Interviewer: The target is a limonene-1,2-epoxide hydrolase domain-containing protein from Actinomycetes: MPVKTASDTTSDQHELRALEFFAAWGESFDAMCTPFNVLASEGVWDQRPIPKLTGPRQAMRFLRIAHRVLGLATIDVEILSIASNDDVVHTARIDRLRRADGTLIAAAPVAGVLTFDAGKITHWREYFDATGFLAQTVATSLTHPIRRLGGSLRP

The starting nanobody is: DVQLVESGGGLVQPGGSLRLSCAYSGSIISINLVDWYRQAPGKERELVAGIPLDPYDDADSTNYADSVKGRFTISRDSAKNTVYLQMNSLKPEDTAVYYCNAFRKSGNRLSLYWGQGTQVTVSS

Predicted complex (target, then binder):
């Protein structure tokens, strides 16, 4: 009977699950929320300056607020690089947040560090330019309503 | 460019068994994972089981939802391009539409493909 230890191929499995997780973000808002069952119940999603989110329920609540407030429907993730060492996955990517009609909310280069334990994410730290992201989000929100003057919209 | 066809659903009594099949075709060489999901009426779609298609992955790379561990077994037959979900000791709570899902990474592009689903009903 083969001995099952923490496999040297475990880091490749973690990379594969992280990539699938990001693929779900591009499908639909419902799909985006579904993969959060890979976040451990005490797992931390840290996207400073946003307060840390603990567990799948807080992460999904955050996404539902973004959906309601910004119209977030998908995140189209472009993987620039991915690598892993032991239980840690490092990603460099471009995240493009979109509304249901396909319009862009914001695009941000993101570096992410995901720590796994027993197949679940225990810590997920995101590094990105939060000021630039906020500025884009404001501009794309104001540009659409303001620039639609004429027959269908009048102040 | 990847097509998935589920089959094997049906009506079964509690305690019974069913085997679902997911046949995949098209641009299949770079499929990385095949998962089974299910969606019960009024509930969110949930992951049931998953299996990597890399021939060098071992058994600890398969995963199961806690609610199905010990009752469901995911497996593959590469010669038939098919992934199976063997469902034993079925309960009324297992009633759902079961969906096959394939994840493919090709260079920088990530893609998910869904089948149309097969109904499983566990009822006396």

Designer: The structures and binding effects are all computed, reflecting a prediction model's judgment of the interface rather than measurement.

Interviewer: Is the L33Y, L110P, L112W variant better, worse or the same as the start?

Designer: Far worse, by prediction. Numbered sequentially along each chain, binder Leu33 in CDR1 rests against target Leu16 and Arg17, while CDR3's Leu110 and Leu112 meet the same helix around Ala23. The variant cannot be placed reliably, so added bulk and proline's stiffness are both suspects.

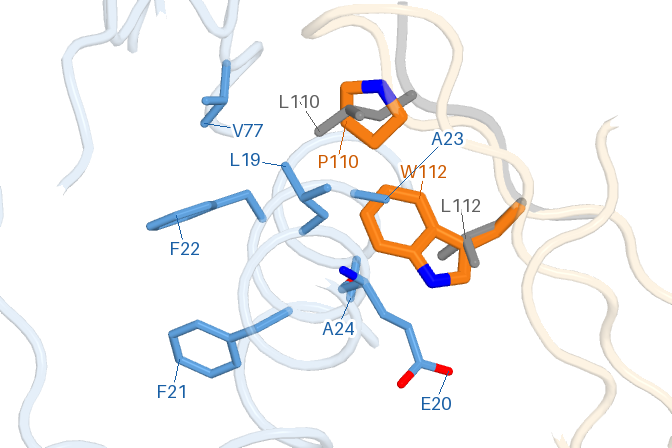
L112W and L110P overlaid on the earlier pose, with old side chains gray, new ones orange, and target residues including Leu19, Phe22 and Ala23 blue. These views use one predicted model apiece and draw its polar contacts as dashes; a bond that most other predictions lack is treated as absent in the text.

Interviewer: Do D35G, D58S and L112M leave affinity intact?

Designer: No, predicted affinity drops sharply. Binder Asp35 and Asp58 form salt bridges with target Arg17 and Lys4, which glycine and serine cannot replace. That may explain the lack of a credible pose, though methionine at 112 could contribute.

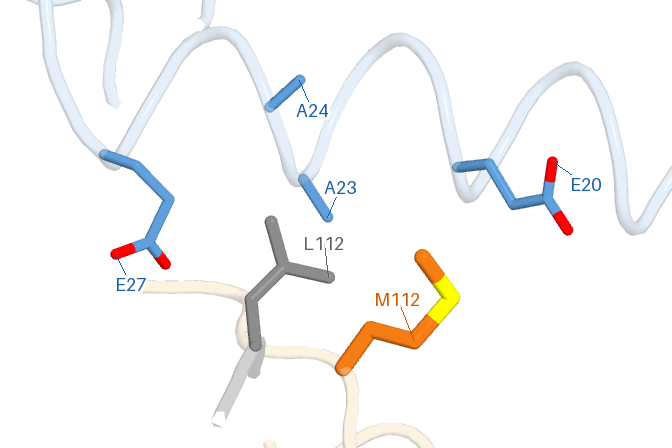
L112M beside target Ala23, Ala24 and Glu27.

Interviewer: Is binding better after P52I, or not?

Designer: Better, yes, in the model. Pro52 in CDR2 has no lasting contact, whereas isoleucine reaches target Gln13, probably adding nonpolar packing along its side chain. This becomes the running best.

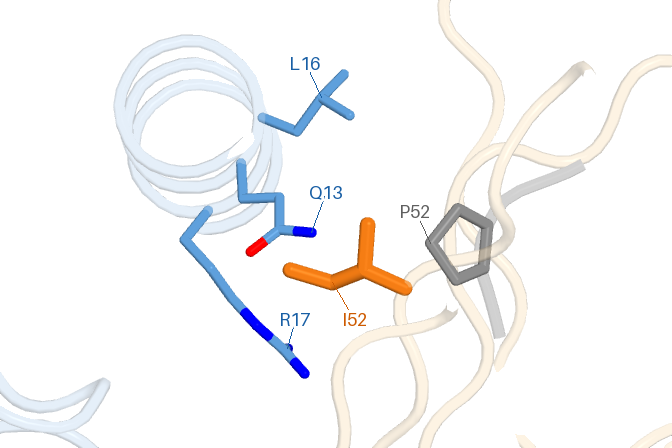
P52I with target Gln13, Leu16 and Arg17.

Interviewer: Would L33Q with Y56H tighten or loosen the grip?

Designer: Loosen it greatly, the prediction says. Binder Leu33 now touches target Leu16, Arg17 and Glu20, while CDR2's Tyr56 has no regular partner. Polar glutamine is thus the likelier culprit, but there is no dependable pose to check.

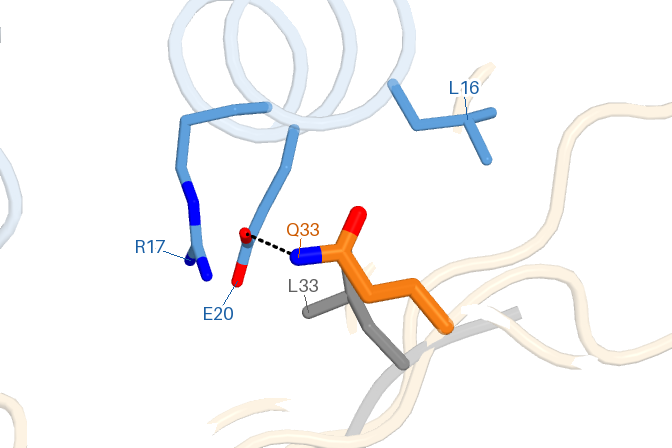
L33Q with target Leu16, Arg17 and Glu20.

Interviewer: Do L33H, D54S and K105R do anything to binding at all?

Designer: Yes, they severely weaken modelled binding. Histidine makes position 33 more polar, and arginine replaces a CDR3 lysine lying against target Leu19; binder Asp54 has no stable contact to lose. With the placement uncertain, I can't separate their effects.

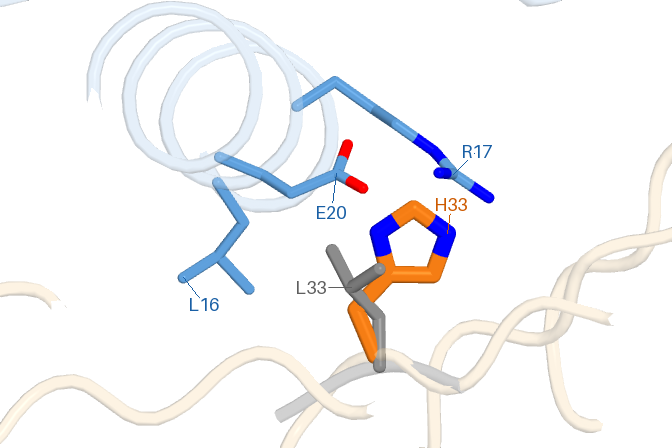
L33H overlaid on the earlier pose, near target Leu16, Arg17 and Glu20.

Interviewer: How does D54V compare with the running best?

Designer: About the same, as computed. Valine at this CDR2 position only grazes target Lys4, apparently too lightly to matter. Asp54 stays.

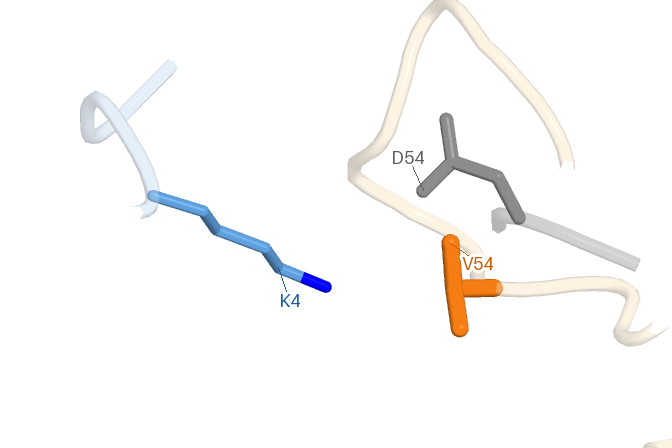
D54V near target Lys4.

Interviewer: Does affinity survive D35P with F103Y?

Designer: No, it is predicted to fall steeply. Proline removes the charge paired with target Arg17, and tyrosine adds a hydroxyl to the CDR3 ring covering target Leu19, Glu20 and Ala23. Either might explain why no convincing complex emerges.

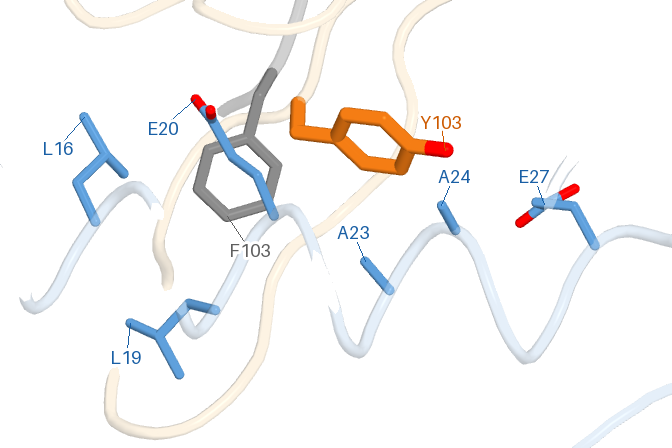
F103Y with target Leu19, Glu20 and Ala23.

Interviewer: Is binding better after N32Y, K105H and L112Y?

Designer: No, it's expected to be much worse. The original residues meet target Leu16, Leu19 and the Ala23, Ala24, Glu27 patch, respectively. Rigid rings may fit poorly along this helix, though the variant's position is too uncertain to tell.

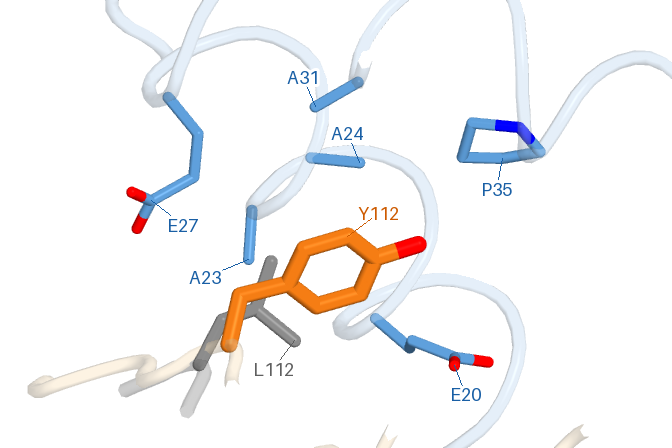
L112Y with target Ala23, Ala24 and Glu27.

Interviewer: Would N32K with L33I tighten or loosen the hold?

Designer: Tighten it, by prediction, and both join the running best. These CDR1 positions keep their target partners: Leu16 for Lys32, and Leu16, Arg17 and Glu20 for Ile33. Binder Ile52 also gains contact with target Arg17. That suggests a snugger fit, but neither change can be credited alone.

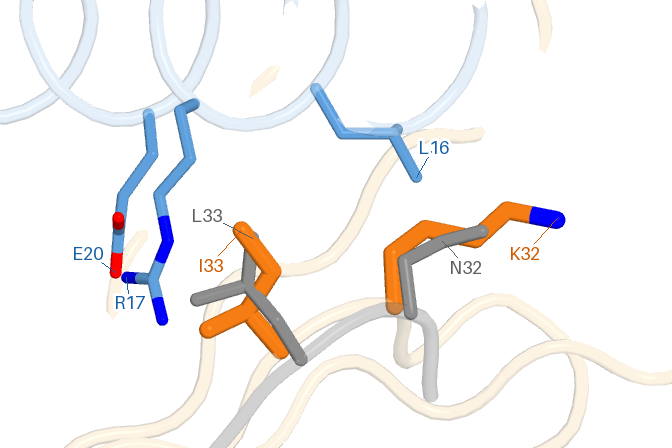
L33I and N32K with target Leu16, Arg17 and Glu20.

Interviewer: Does F103W do anything to binding?

Designer: Yes, it weakens predicted binding. Tryptophan hydrogen-bonds to target Glu20 and reaches Ala24, but leaves Leu19, and the binder shifts. Despite new contacts elsewhere in CDR3, binder Ile33 loses target Arg17, and binder Leu112 loses target Ala23 and Ala24. The larger ring seems to cost more in packing than its hydrogen bond repays.

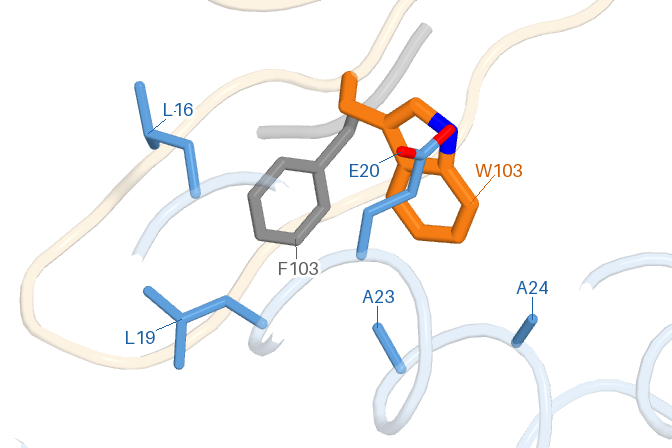
F103W with target Leu19, Glu20, Ala23 and Ala24.

Interviewer: Is the D58F, L110T variant better, worse or the same?

Designer: Much the same in the model, so neither is kept. By this round, CDR2's Asp58 has no persistent contact, and phenylalanine finds none. Threonine trades Leu110's contact with target Leu19 for a light brush with Ala23, suggesting that this binder leucine is now dispensable.

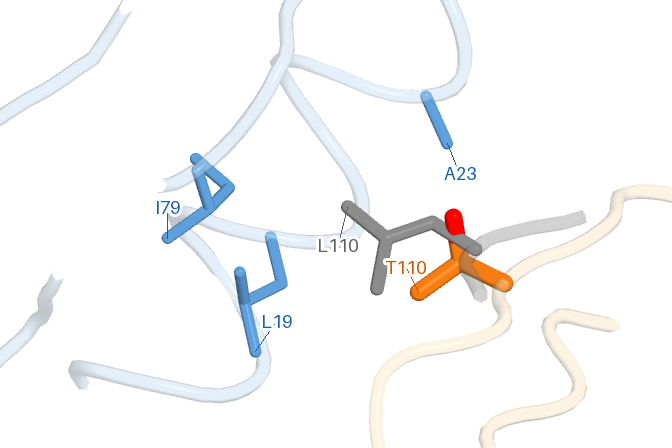
L110T with target Leu19, Ala23 and Ile79.

Interviewer: Do Y56S and S111G leave affinity intact?

Designer: Yes, computed affinity is roughly intact. Binder Tyr56 now leans on target Lys4, and serine gives that up at little apparent cost. Position 111 in CDR3 has no steady partner either way. The running best stands.

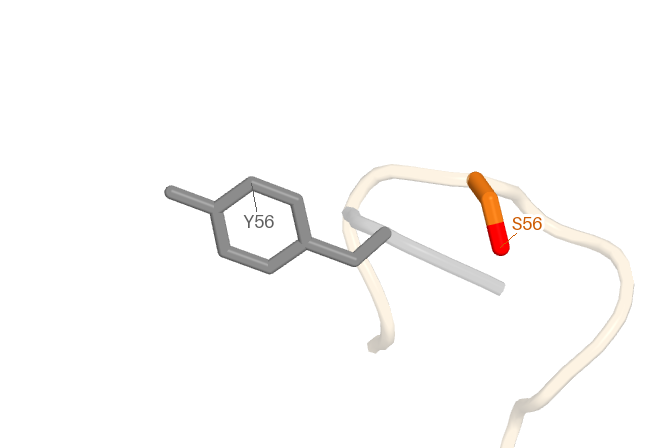
Y56S, with the old binder overlaid on the new pose and no target residue close enough to draw.

Interviewer: Is binding better after I33F, D54Y and L110R, or not?

Designer: Not better; it's predicted to be far worse. Phenylalanine may crowd Ile33's place against target Leu16, Arg17 and Glu20. But tyrosine also adds bulk near target Lys4, and arginine brings charge near target Leu19. Without a trustworthy pose, the cause stays open.

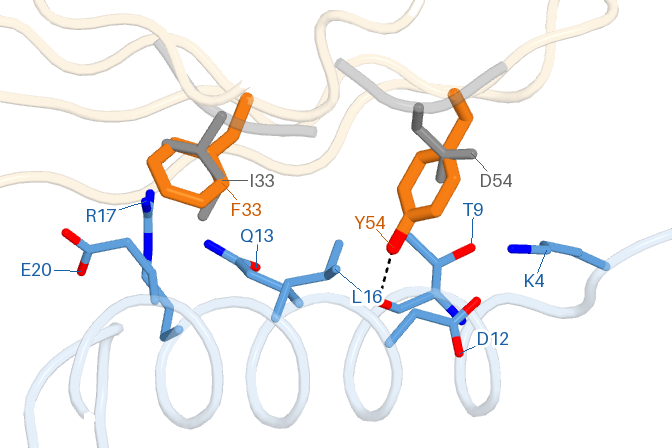
I33F and D54Y with target Lys4, Leu16, Arg17 and Glu20.

Interviewer: Would G50I with I52V tighten or loosen the grip?

Designer: Neither, likely, going by the prediction. In CDR2, Ile50 settles against target Arg17, which glycine only skims, while Val52 keeps target Gln13 but loses Arg17. Binder Asn63 swaps its hydrogen bond to Arg17 for one to the target's Ala118 backbone, and binder Ala59 gains a backbone hydrogen bond to Gln13. The trades seem to cancel, and neither change is kept.

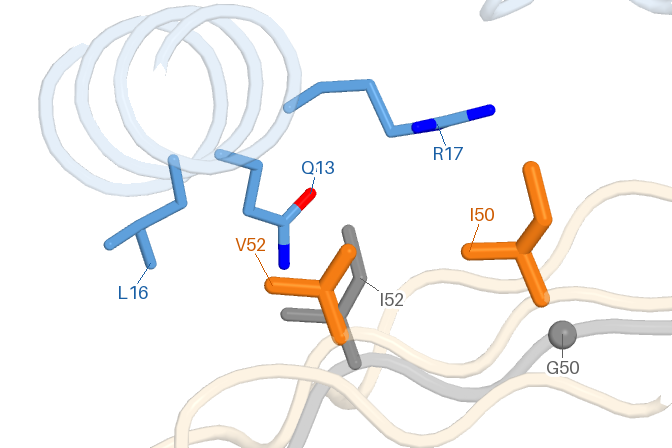
I52V and G50I with target Gln13, Leu16 and Arg17.

Interviewer: Do I29S, N108L and L110T affect binding at all?

Designer: Yes, they strengthen it in the model, and all are carried forward. In CDR3, Asn108 has no regular contact, but leucine reaches Ile79 and Leu80 on a target strand. That hydrophobic pairing is a plausible source of the gain, though it isn't tested alone. Position 29 in CDR1 stays out of the interface, and Thr110 only brushes target Leu19 and Ala23.

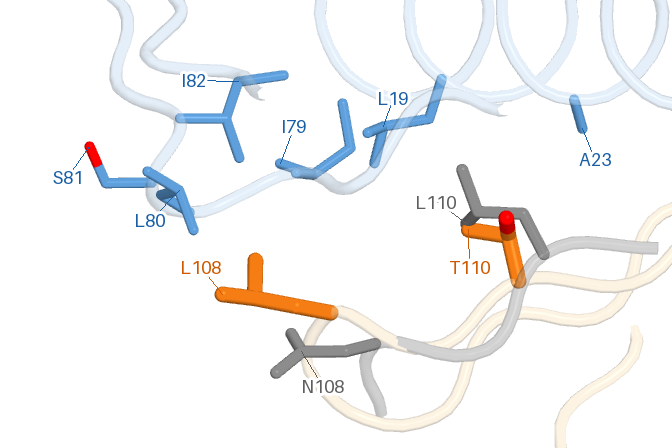
L110T and N108L with target Leu19, Ala23, Ile79 and Leu80.

Interviewer: Is the I33W, F103P variant better, worse or the same as the running best?

Designer: Far worse, as predicted. Tryptophan is much larger than the isoleucine beside target Leu16, Arg17 and Glu20, and proline removes the aromatic ring over target Leu19 and Ala23. Either could disrupt the helix contacts, and no reliable arrangement appears.

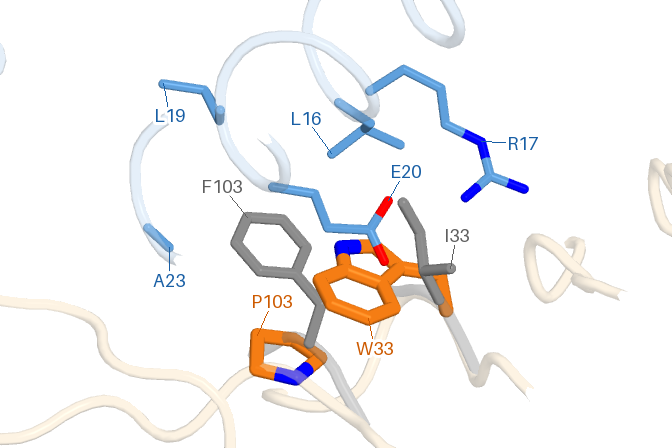
I33W and F103P overlaid on the earlier pose, with target Leu16, Arg17, Leu19, Glu20 and Ala23.

Interviewer: Which design is best overall?

Designer: The one carrying I29S, N32K, L33I, P52I, N108L and L110T. Its predicted binding is far better than the start's, with moderate confidence in the interface. Its sequence is: DVQLVESGGGLVQPGGSLRLSCAYSGSISSIKIVDWYRQAPGKERELVAGIILDPYDDADSTNYADSVKGRFTISRDSAKNTVYLQMNSLKPEDTAVYYCNAFRKSGLRTSLYWGQGTQVTVSS

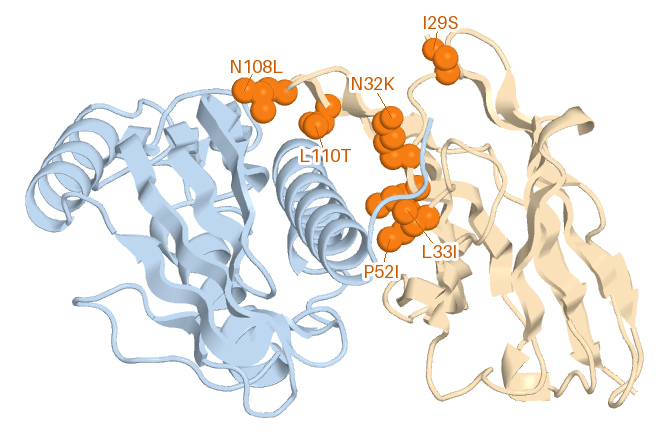
The final complex, with the target pale blue, the binder pale orange and side chains that differ from the start as orange spheres.

Interviewer: What does this target want from a binder?

Designer: The predictions favor closely fitted, nonpolar side chains along the target helix from Gln13 to Glu27: binder Ile52, Ile33, Phe103 and Leu112. Binder Lys32 and Lys105 flank them, and Leu108 extends the contact to target Ile79 and Leu80.

The favored design also keeps its polar anchors. Binder Asp35 and Asn63 hold target Arg17, while framework Glu44 pairs with target Arg64 and framework Trp114 hydrogen-bonds to target Glu27.

The predictions disfavor tryptophan at binder position 103. Aromatic or polar residues at 33, and replacements for Asp35 or Leu112, also look risky, though they appear only alongside other changes. Binder positions 54, 56, 58 and 110 seem to leave more room for variation.